The target was a SiaC family regulatory phosphoprotein domain-containing protein from Cytophagales, possibly a single domain of it.

Target sequence: MLRPLHLERKPDTPAVKFDLNGTLSVAGRSLPENAESFYKPLIDWVDRYADTAEPAVTVLTIELEYFNSSSVKQILMILLKLEELHRKEGKEVQVIWSYNQDDELMEMKGREMESLIDLPFSMQAYSL

Starting antibody Fv, with VH and VL each numbered sequentially: VH: EVQLVESGGGLVKPGGSLKLSCTASGFTFSNTNMSWVRQTPEKRLEWVAFIYSDGGGTYYPDTVKGRFTISRDNAENTLYLQMSSLKSEDTAIYYCARGKSLSRGYWGLGTTLTVSS VL: DIQMTQSPSSLSASLGGRVTITCKASQDIDDSIAWYQHKPGKGPRLLIHYDDILLPGIPSRFSGSGSGRDYSFSISNLEPEDVATYYCLQFLEPGSFGAGTKLELK

All structures and binding outcomes here were computed, and none came from an assay.

The first variant changed VH asparagine 31 to glycine, VH aspartate 54 to glycine and VL aspartate 30 to threonine. These residues had, respectively, hydrogen-bonded to the backbone of target Phe121, grazed target Arg111 and hydrogen-bonded to target Ser69. Predicted binding was about equivalent, so the starting Fv remained the working design. In a shifted pose, VH Gly31 bonded through its backbone to target Arg111, while the other new residues made no lasting contact. The original side chains appeared dispensable.

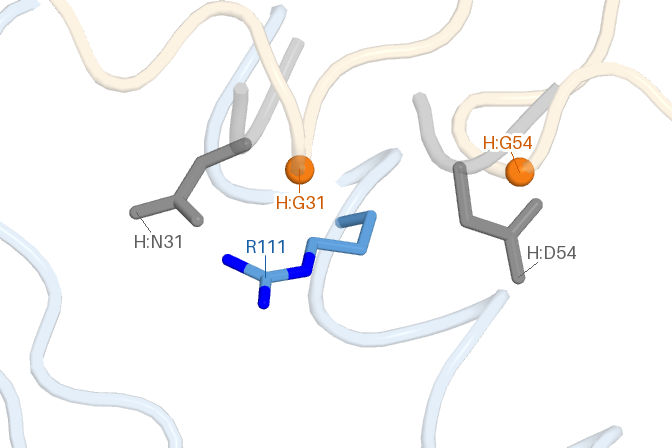
VH asparagine 31 to glycine and aspartate 54 to glycine near target Arg111, with the old binder laid onto the new pose, old side chains gray, new ones orange and target residues blue. The close-ups each come from a single predicted structure, whose polar contacts are dashed; only those that persist from model to model count as bonds in the text.

Next came VH threonine 32 to isoleucine and asparagine 33 to phenylalanine in CDR-H1, with serine 103 to glycine in CDR-H3. VH Thr32 had brushed target Glu114, VH Asn33 had bonded to the backbone of target Arg111, and VH Ser103 had lacked a steady partner. So edited, the binder was predicted to bind more strongly, and it became the working design. The pose shifted, placing VH Ile32 against target Glu114 and Ser115, and VH Phe33 against target Met108 and Arg111. The larger nonpolar groups probably covered this helix better, although no swap was tested alone.

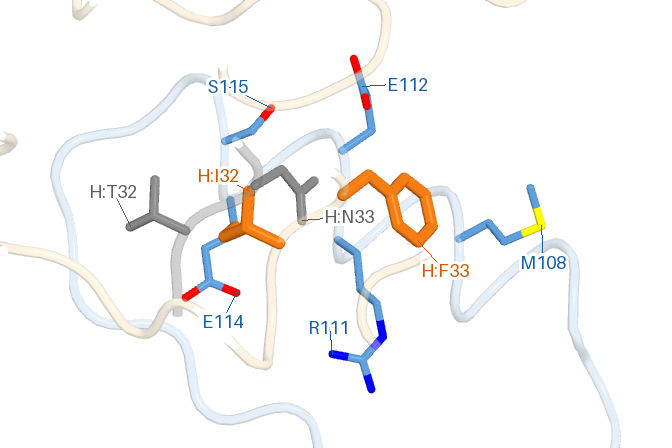
VH asparagine 33 to phenylalanine and threonine 32 to isoleucine, with target Met108, Arg111, Glu112, Glu114 and Ser115.

Both helix-packing residues were then altered, VH isoleucine 32 to leucine and phenylalanine 33 to valine, along with VL aspartate 52 to glutamate at a salt bridge to target Lys73. With these swaps, predicted affinity fell. VH Leu32 kept the packing and VL Glu52 kept the bridge, but VH Val33 lost steady contact, suggesting that it was too short to replace the ring.

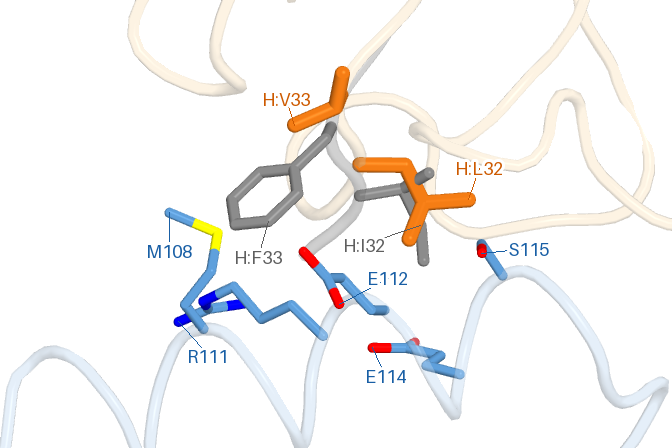
VH isoleucine 32 to leucine and phenylalanine 33 to valine, with target Met108, Arg111, Glu112, Glu114 and Ser115.

Another variant combined VH asparagine 31 to aspartate, VH tyrosine 106 to arginine and VL histidine 49 to arginine. The backbone of VH Asn31 had bonded to target Arg111, VH Tyr106 had packed and hydrogen-bonded with target Asp118, and the framework residue VL His49 had rested on target Leu116. The modelled affinity trailed far behind that of the working design. No reliable pose emerged, leaving the cause uncertain, though a charge beside the target's leucine may have been costly to bury.

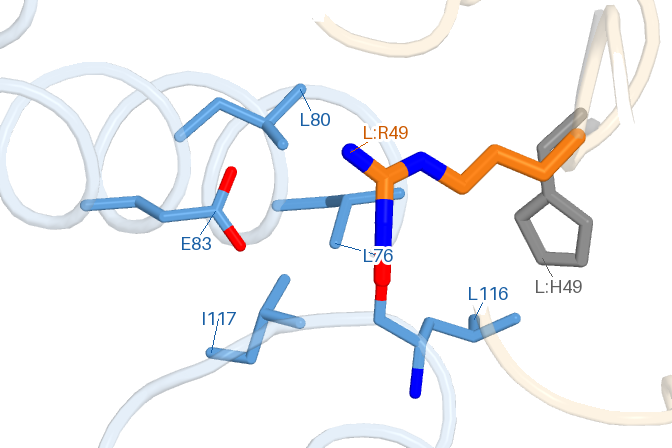
VL histidine 49 to arginine, with target Leu76, Leu80, Glu83, Leu116 and Ile117.

A single swap, VH glycine 105 to arginine, addressed a CDR-H3 position that had no steady target contact. Once it was made, the binder was predicted to hold the target far more tightly, and this became the working design. VH Arg105 formed a salt bridge with target Glu83, packed against target Leu116 and hydrogen-bonded to its backbone, while VH Arg104 gave up its bonds to both. Arginine pairs a long aliphatic stem with a charged tip, and position 105 apparently let it use both, despite the like charge of target Arg87 nearby.

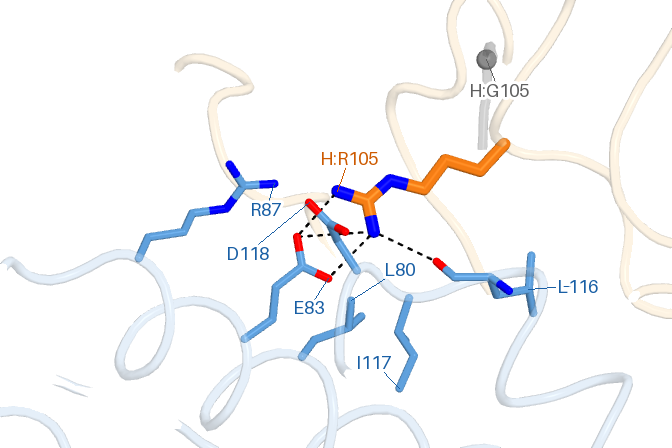
VH glycine 105 to arginine, with target Leu80, Glu83, Arg87, Leu116, Ile117 and Asp118.

The swap of VH asparagine 31 to serine revisited a residue whose backbone bonded to target Arg111. The variant was computed to be roughly equivalent and was not kept. Serine preserved that bond and added one to target Glu114, which may have been worth little more than the bonds to water it replaced.

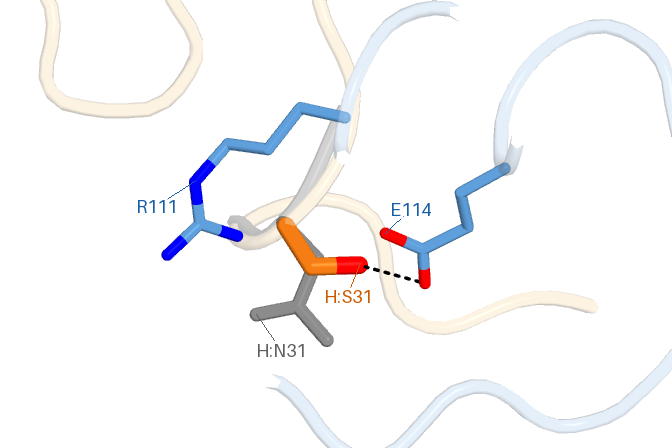
VH asparagine 31 to serine, with target Arg111 and Glu114.

CDR-H3 then received VH leucine 102 to isoleucine, glycine 103 to phenylalanine and arginine 105 to valine. VH Leu102 had packed against target Glu112 and Leu116, VH Gly103 had skimmed that leucine, and VH Arg105 had engaged both it and target Glu83. The edited binder was expected to bind far less strongly and could not be placed with confidence. Valine could not supply the salt bridge, and phenylalanine may have crowded the loop, but these effects were not separable.

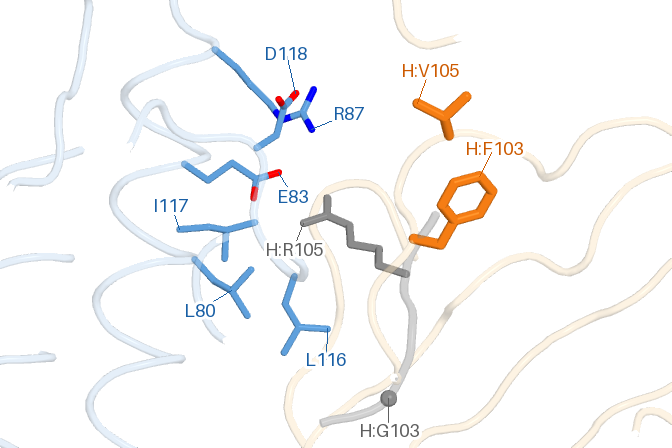
VH arginine 105 to valine and glycine 103 to phenylalanine, laid onto the earlier design's pose, with target Leu80, Glu83, Arg87, Leu116, Ile117 and Asp118.

The following variant carried VH isoleucine 32 to glutamate, VH tyrosine 106 to leucine and VL tyrosine 50 to isoleucine. VH Ile32 had covered target Glu114 and Ser115, VH Tyr106 now only brushed target Ser115 and Asp118, and VL Tyr50 had lain across target Val72, Lys73 and Leu76. Predicted affinity dropped sharply, with no dependable pose. Repulsion from target Glu114 and loss of the broad VL ring were both plausible causes.

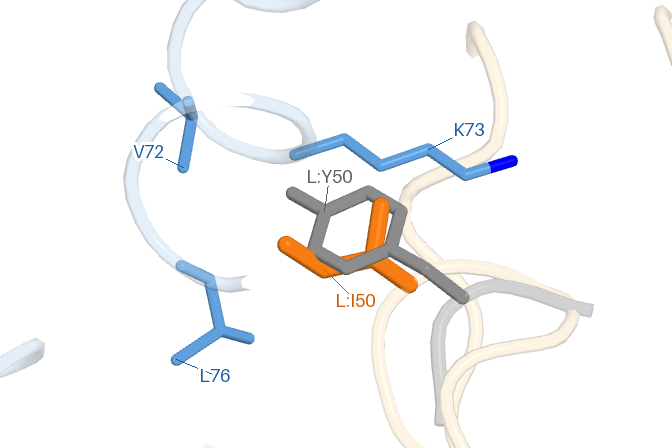
VL tyrosine 50 to isoleucine, with target Val72, Lys73 and Leu76.

In CDR-L2, VL isoleucine 53 to proline replaced a side chain packed against target Lys73 and Met77. The affinity computed for this variant trailed that of the working design. Proline kept both partners, but VL His49, VL Leu55 and VH Leu102 lost packing on target Leu76, Leu80 and Leu116, respectively. Its constrained backbone may have disturbed the surrounding fit.

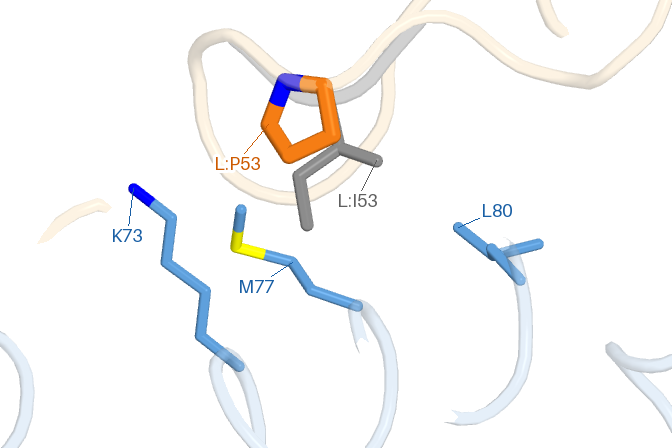
VL isoleucine 53 to proline, with target Lys73, Met77 and Leu80.

The swap of VL tyrosine 50 to isoleucine recurred, with VH serine 101 to asparagine and VL proline 56 to arginine. Besides the tyrosine's packing, the old residues had supplied a hydrogen bond from VH Ser101 to target Glu112 and packing of VL Pro56 on target Leu80 and Glu84. Once altered, the binder was predicted to bind far more loosely. VH Asn101 lost contact, and VL Ile50 still packed but lacked the tyrosine's backbone bond to target Lys73. VL Arg56 bridged to target Glu84, yet left Leu80 and approached the positive Arg87. The new bridge seemingly could not offset these costs.

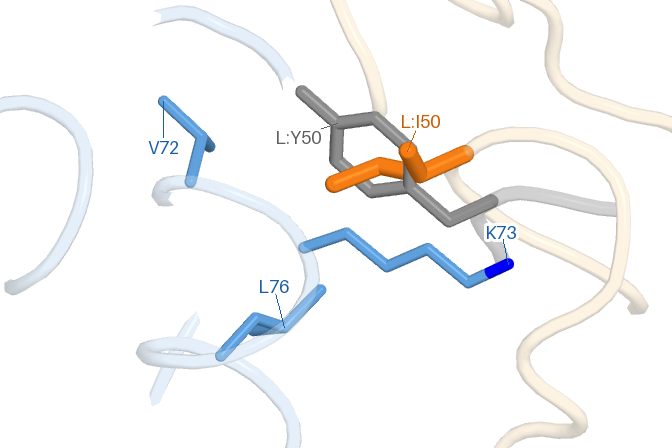
VL tyrosine 50 to isoleucine, with target Val72, Lys73 and Leu76.

The next variant joined VH serine 53 to asparagine, lysine 100 to glycine and serine 101 to glutamine with VL isoleucine 53 to valine. VH Ser53 had grazed target Arg111, VH Lys100 and Ser101 had engaged target Glu112, and VL Ile53 had met target Lys73 and Met77. Predicted binding was better, making this the working design. VH Asn53 packed on target Arg111, VH Gln101 bonded through its backbone to target Glu112, and VL Val53 retained target Met77. VH Gly100 made little contact, while VH Phe33 gained a backbone bond to target Ser115. The loops may have settled more snugly, but no single swap could be credited.

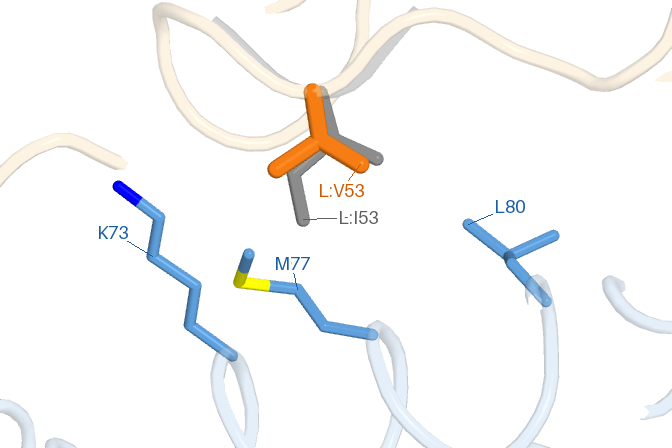
VL isoleucine 53 to valine, with target Lys73, Met77 and Leu80.

There followed VH isoleucine 32 to leucine, phenylalanine 33 to tyrosine and asparagine 53 to valine, all at residues packed along the target's Arg111 helix. They came with VL proline 56 to aspartate, at the contact with target Leu80 and Glu84. This binder was expected to bind much less strongly. The VH packing survived, though VH Tyr33 lacked the backbone bond to target Ser115. VL Asp56 bridged to target Arg87 but sat near Glu83 and Glu84, where repulsion probably contributed to the loss.

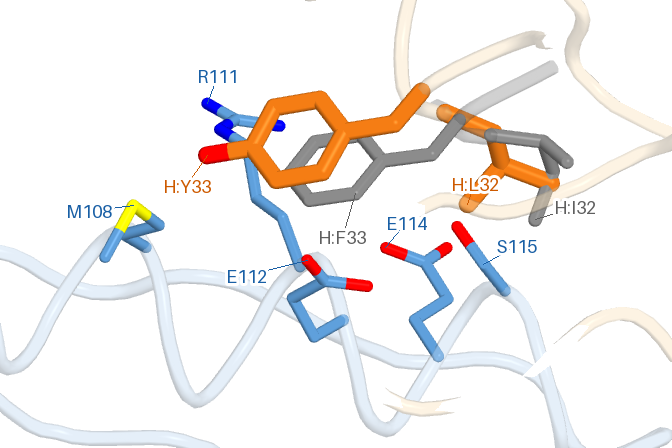
VH phenylalanine 33 to tyrosine and isoleucine 32 to leucine, with target Met108, Arg111, Glu112, Glu114 and Ser115.

A further variant comprised VH isoleucine 32 to asparagine, asparagine 53 to threonine and glycine 103 to leucine, plus VL aspartate 31 to alanine. The first two residues had packed on that same helix, while the others had lightly touched target Leu116 and Lys73, respectively. Modelled affinity fell steeply, and the pose was unreliable. Lost nonpolar surface at VH 32 or added bulk at VH 103 could have been responsible.

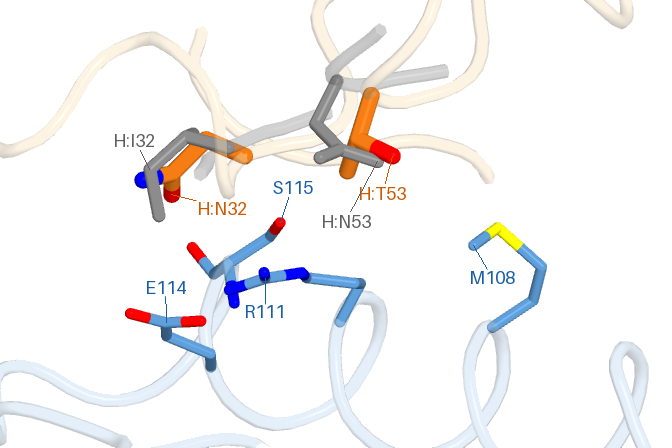
VH isoleucine 32 to asparagine and asparagine 53 to threonine, laid onto the earlier design's pose, with target Met108, Arg111, Glu114 and Ser115.

The swap of VH asparagine 31 to serine returned alongside VL aspartate 51 to alanine and leucine 55 to isoleucine. VH Asn31 by now packed on target Arg111 and Glu114 and bonded to the latter, VL Asp51 had no steady partner, and VL Leu55 grazed target Leu80. Predicted affinity about equalled that of the working design, which was retained. VH Ser31 touched its partners only faintly and the swapped VL positions stayed marginal, suggesting that all were peripheral.

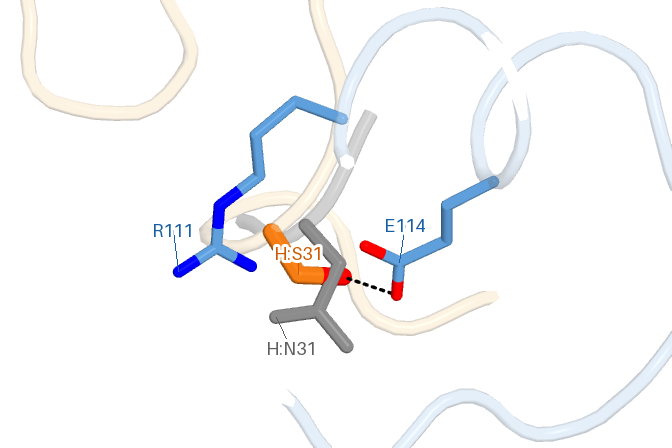
VH asparagine 31 to serine, with target Arg111 and Glu114.

Then came VH asparagine 31 to arginine and leucine 102 to phenylalanine, with VL tyrosine 50 to histidine and aspartate 52 to valine. VH Asn31 had bonded to target Glu114, and VH Leu102 had nestled among target Leu76, Glu112, Met113 and Leu116. VL Tyr50 had also covered target Leu76, and VL Asp52 had paired with target Lys73. Once changed, the binder was computed to bind more loosely. VH Arg31 bridged to target Glu114 and VL His50 bonded to target Ser69, but the Lys73 bridge vanished and neither new ring packed on Leu76. Those losses apparently outweighed the polar gains.

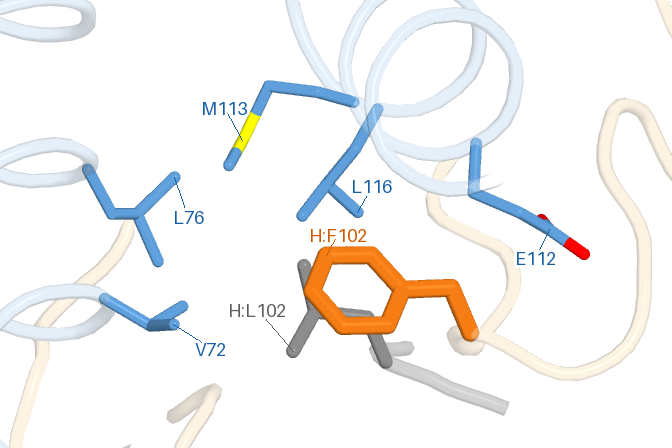
VH leucine 102 to phenylalanine, with target Val72, Leu76, Glu112, Met113 and Leu116.

The swaps VH phenylalanine 33 to arginine and tyrosine 52 to leucine replaced rings resting on target Met108. They accompanied VL aspartate 31 to serine, near target Lys73, and VL proline 56 to tyrosine, over target Leu80 and Glu84. Predicted binding was worse than for the working design. VH Arg33 formed a salt bridge with target Glu112, but neither new VH residue packed on Met108. VL Ser31 lost contact, and VL Tyr56 traded target Leu80 for Arg87. Again, charge pairing seemed a poor substitute for nonpolar packing.

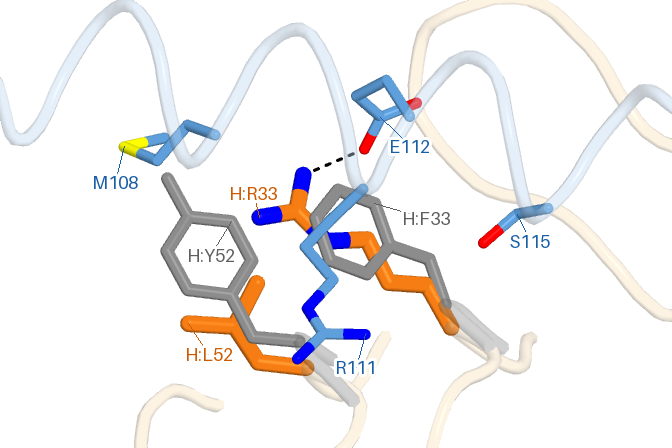
VH phenylalanine 33 to arginine and tyrosine 52 to leucine, with target Met108, Arg111, Glu112 and Ser115.

The best design overall was therefore the working design, carrying the new residues VH Ile32, Phe33, Asn53, Gly100, Gln101, Gly103 and Arg105, and VL Val53. It had a confidently modelled interface and was predicted to bind far better than the starting Fv.

Final sequence: VH: EVQLVESGGGLVKPGGSLKLSCTASGFTFSNIFMSWVRQTPEKRLEWVAFIYNDGGGTYYPDTVKGRFTISRDNAENTLYLQMSSLKSEDTAIYYCARGGQLGRRYWGLGTTLTVSS VL: DIQMTQSPSSLSASLGGRVTITCKASQDIDDSIAWYQHKPGKGPRLLIHYDDVLLPGIPSRFSGSGSGRDYSFSISNLEPEDVATYYCLQFLEPGSFGAGTKLELK

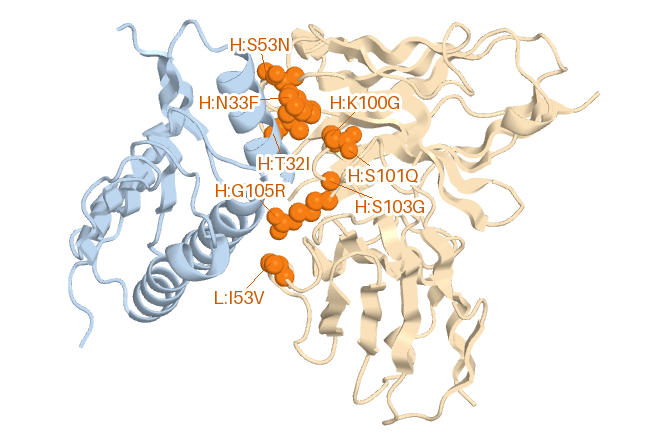
The whole final complex, with the target pale blue, the binder pale orange and side chains that differ from the start as orange spheres.

The predictions favored a binder that covered two helical stretches of the target with nonpolar side chains and a few well-placed charges. The clearest single gain was arginine at VH 105, reaching target Glu83 and Leu116. Along the target's Met108 to Leu116 stretch, the preferred set was isoleucine at VH 32, phenylalanine at VH 33 and tyrosine at VH 52, with VH Arg98 bonding to the target backbone. Leucine at VH 102 spanned both stretches. From target Val72 to Glu84, the models favored tyrosine at VL 50, an acid at VL 52, a branched aliphatic residue at VL 53 and proline at VL 56, while VH 31 tolerated small neutral residues.

The predictions argued directly against proline at VL 53. Less certainly, because the swaps came in groups, they disfavored bulk at VH 103, polar residues at VH 32, charge at VL 56, and salt bridges gained at the expense of packing on target Met108, Leu76 or Leu80.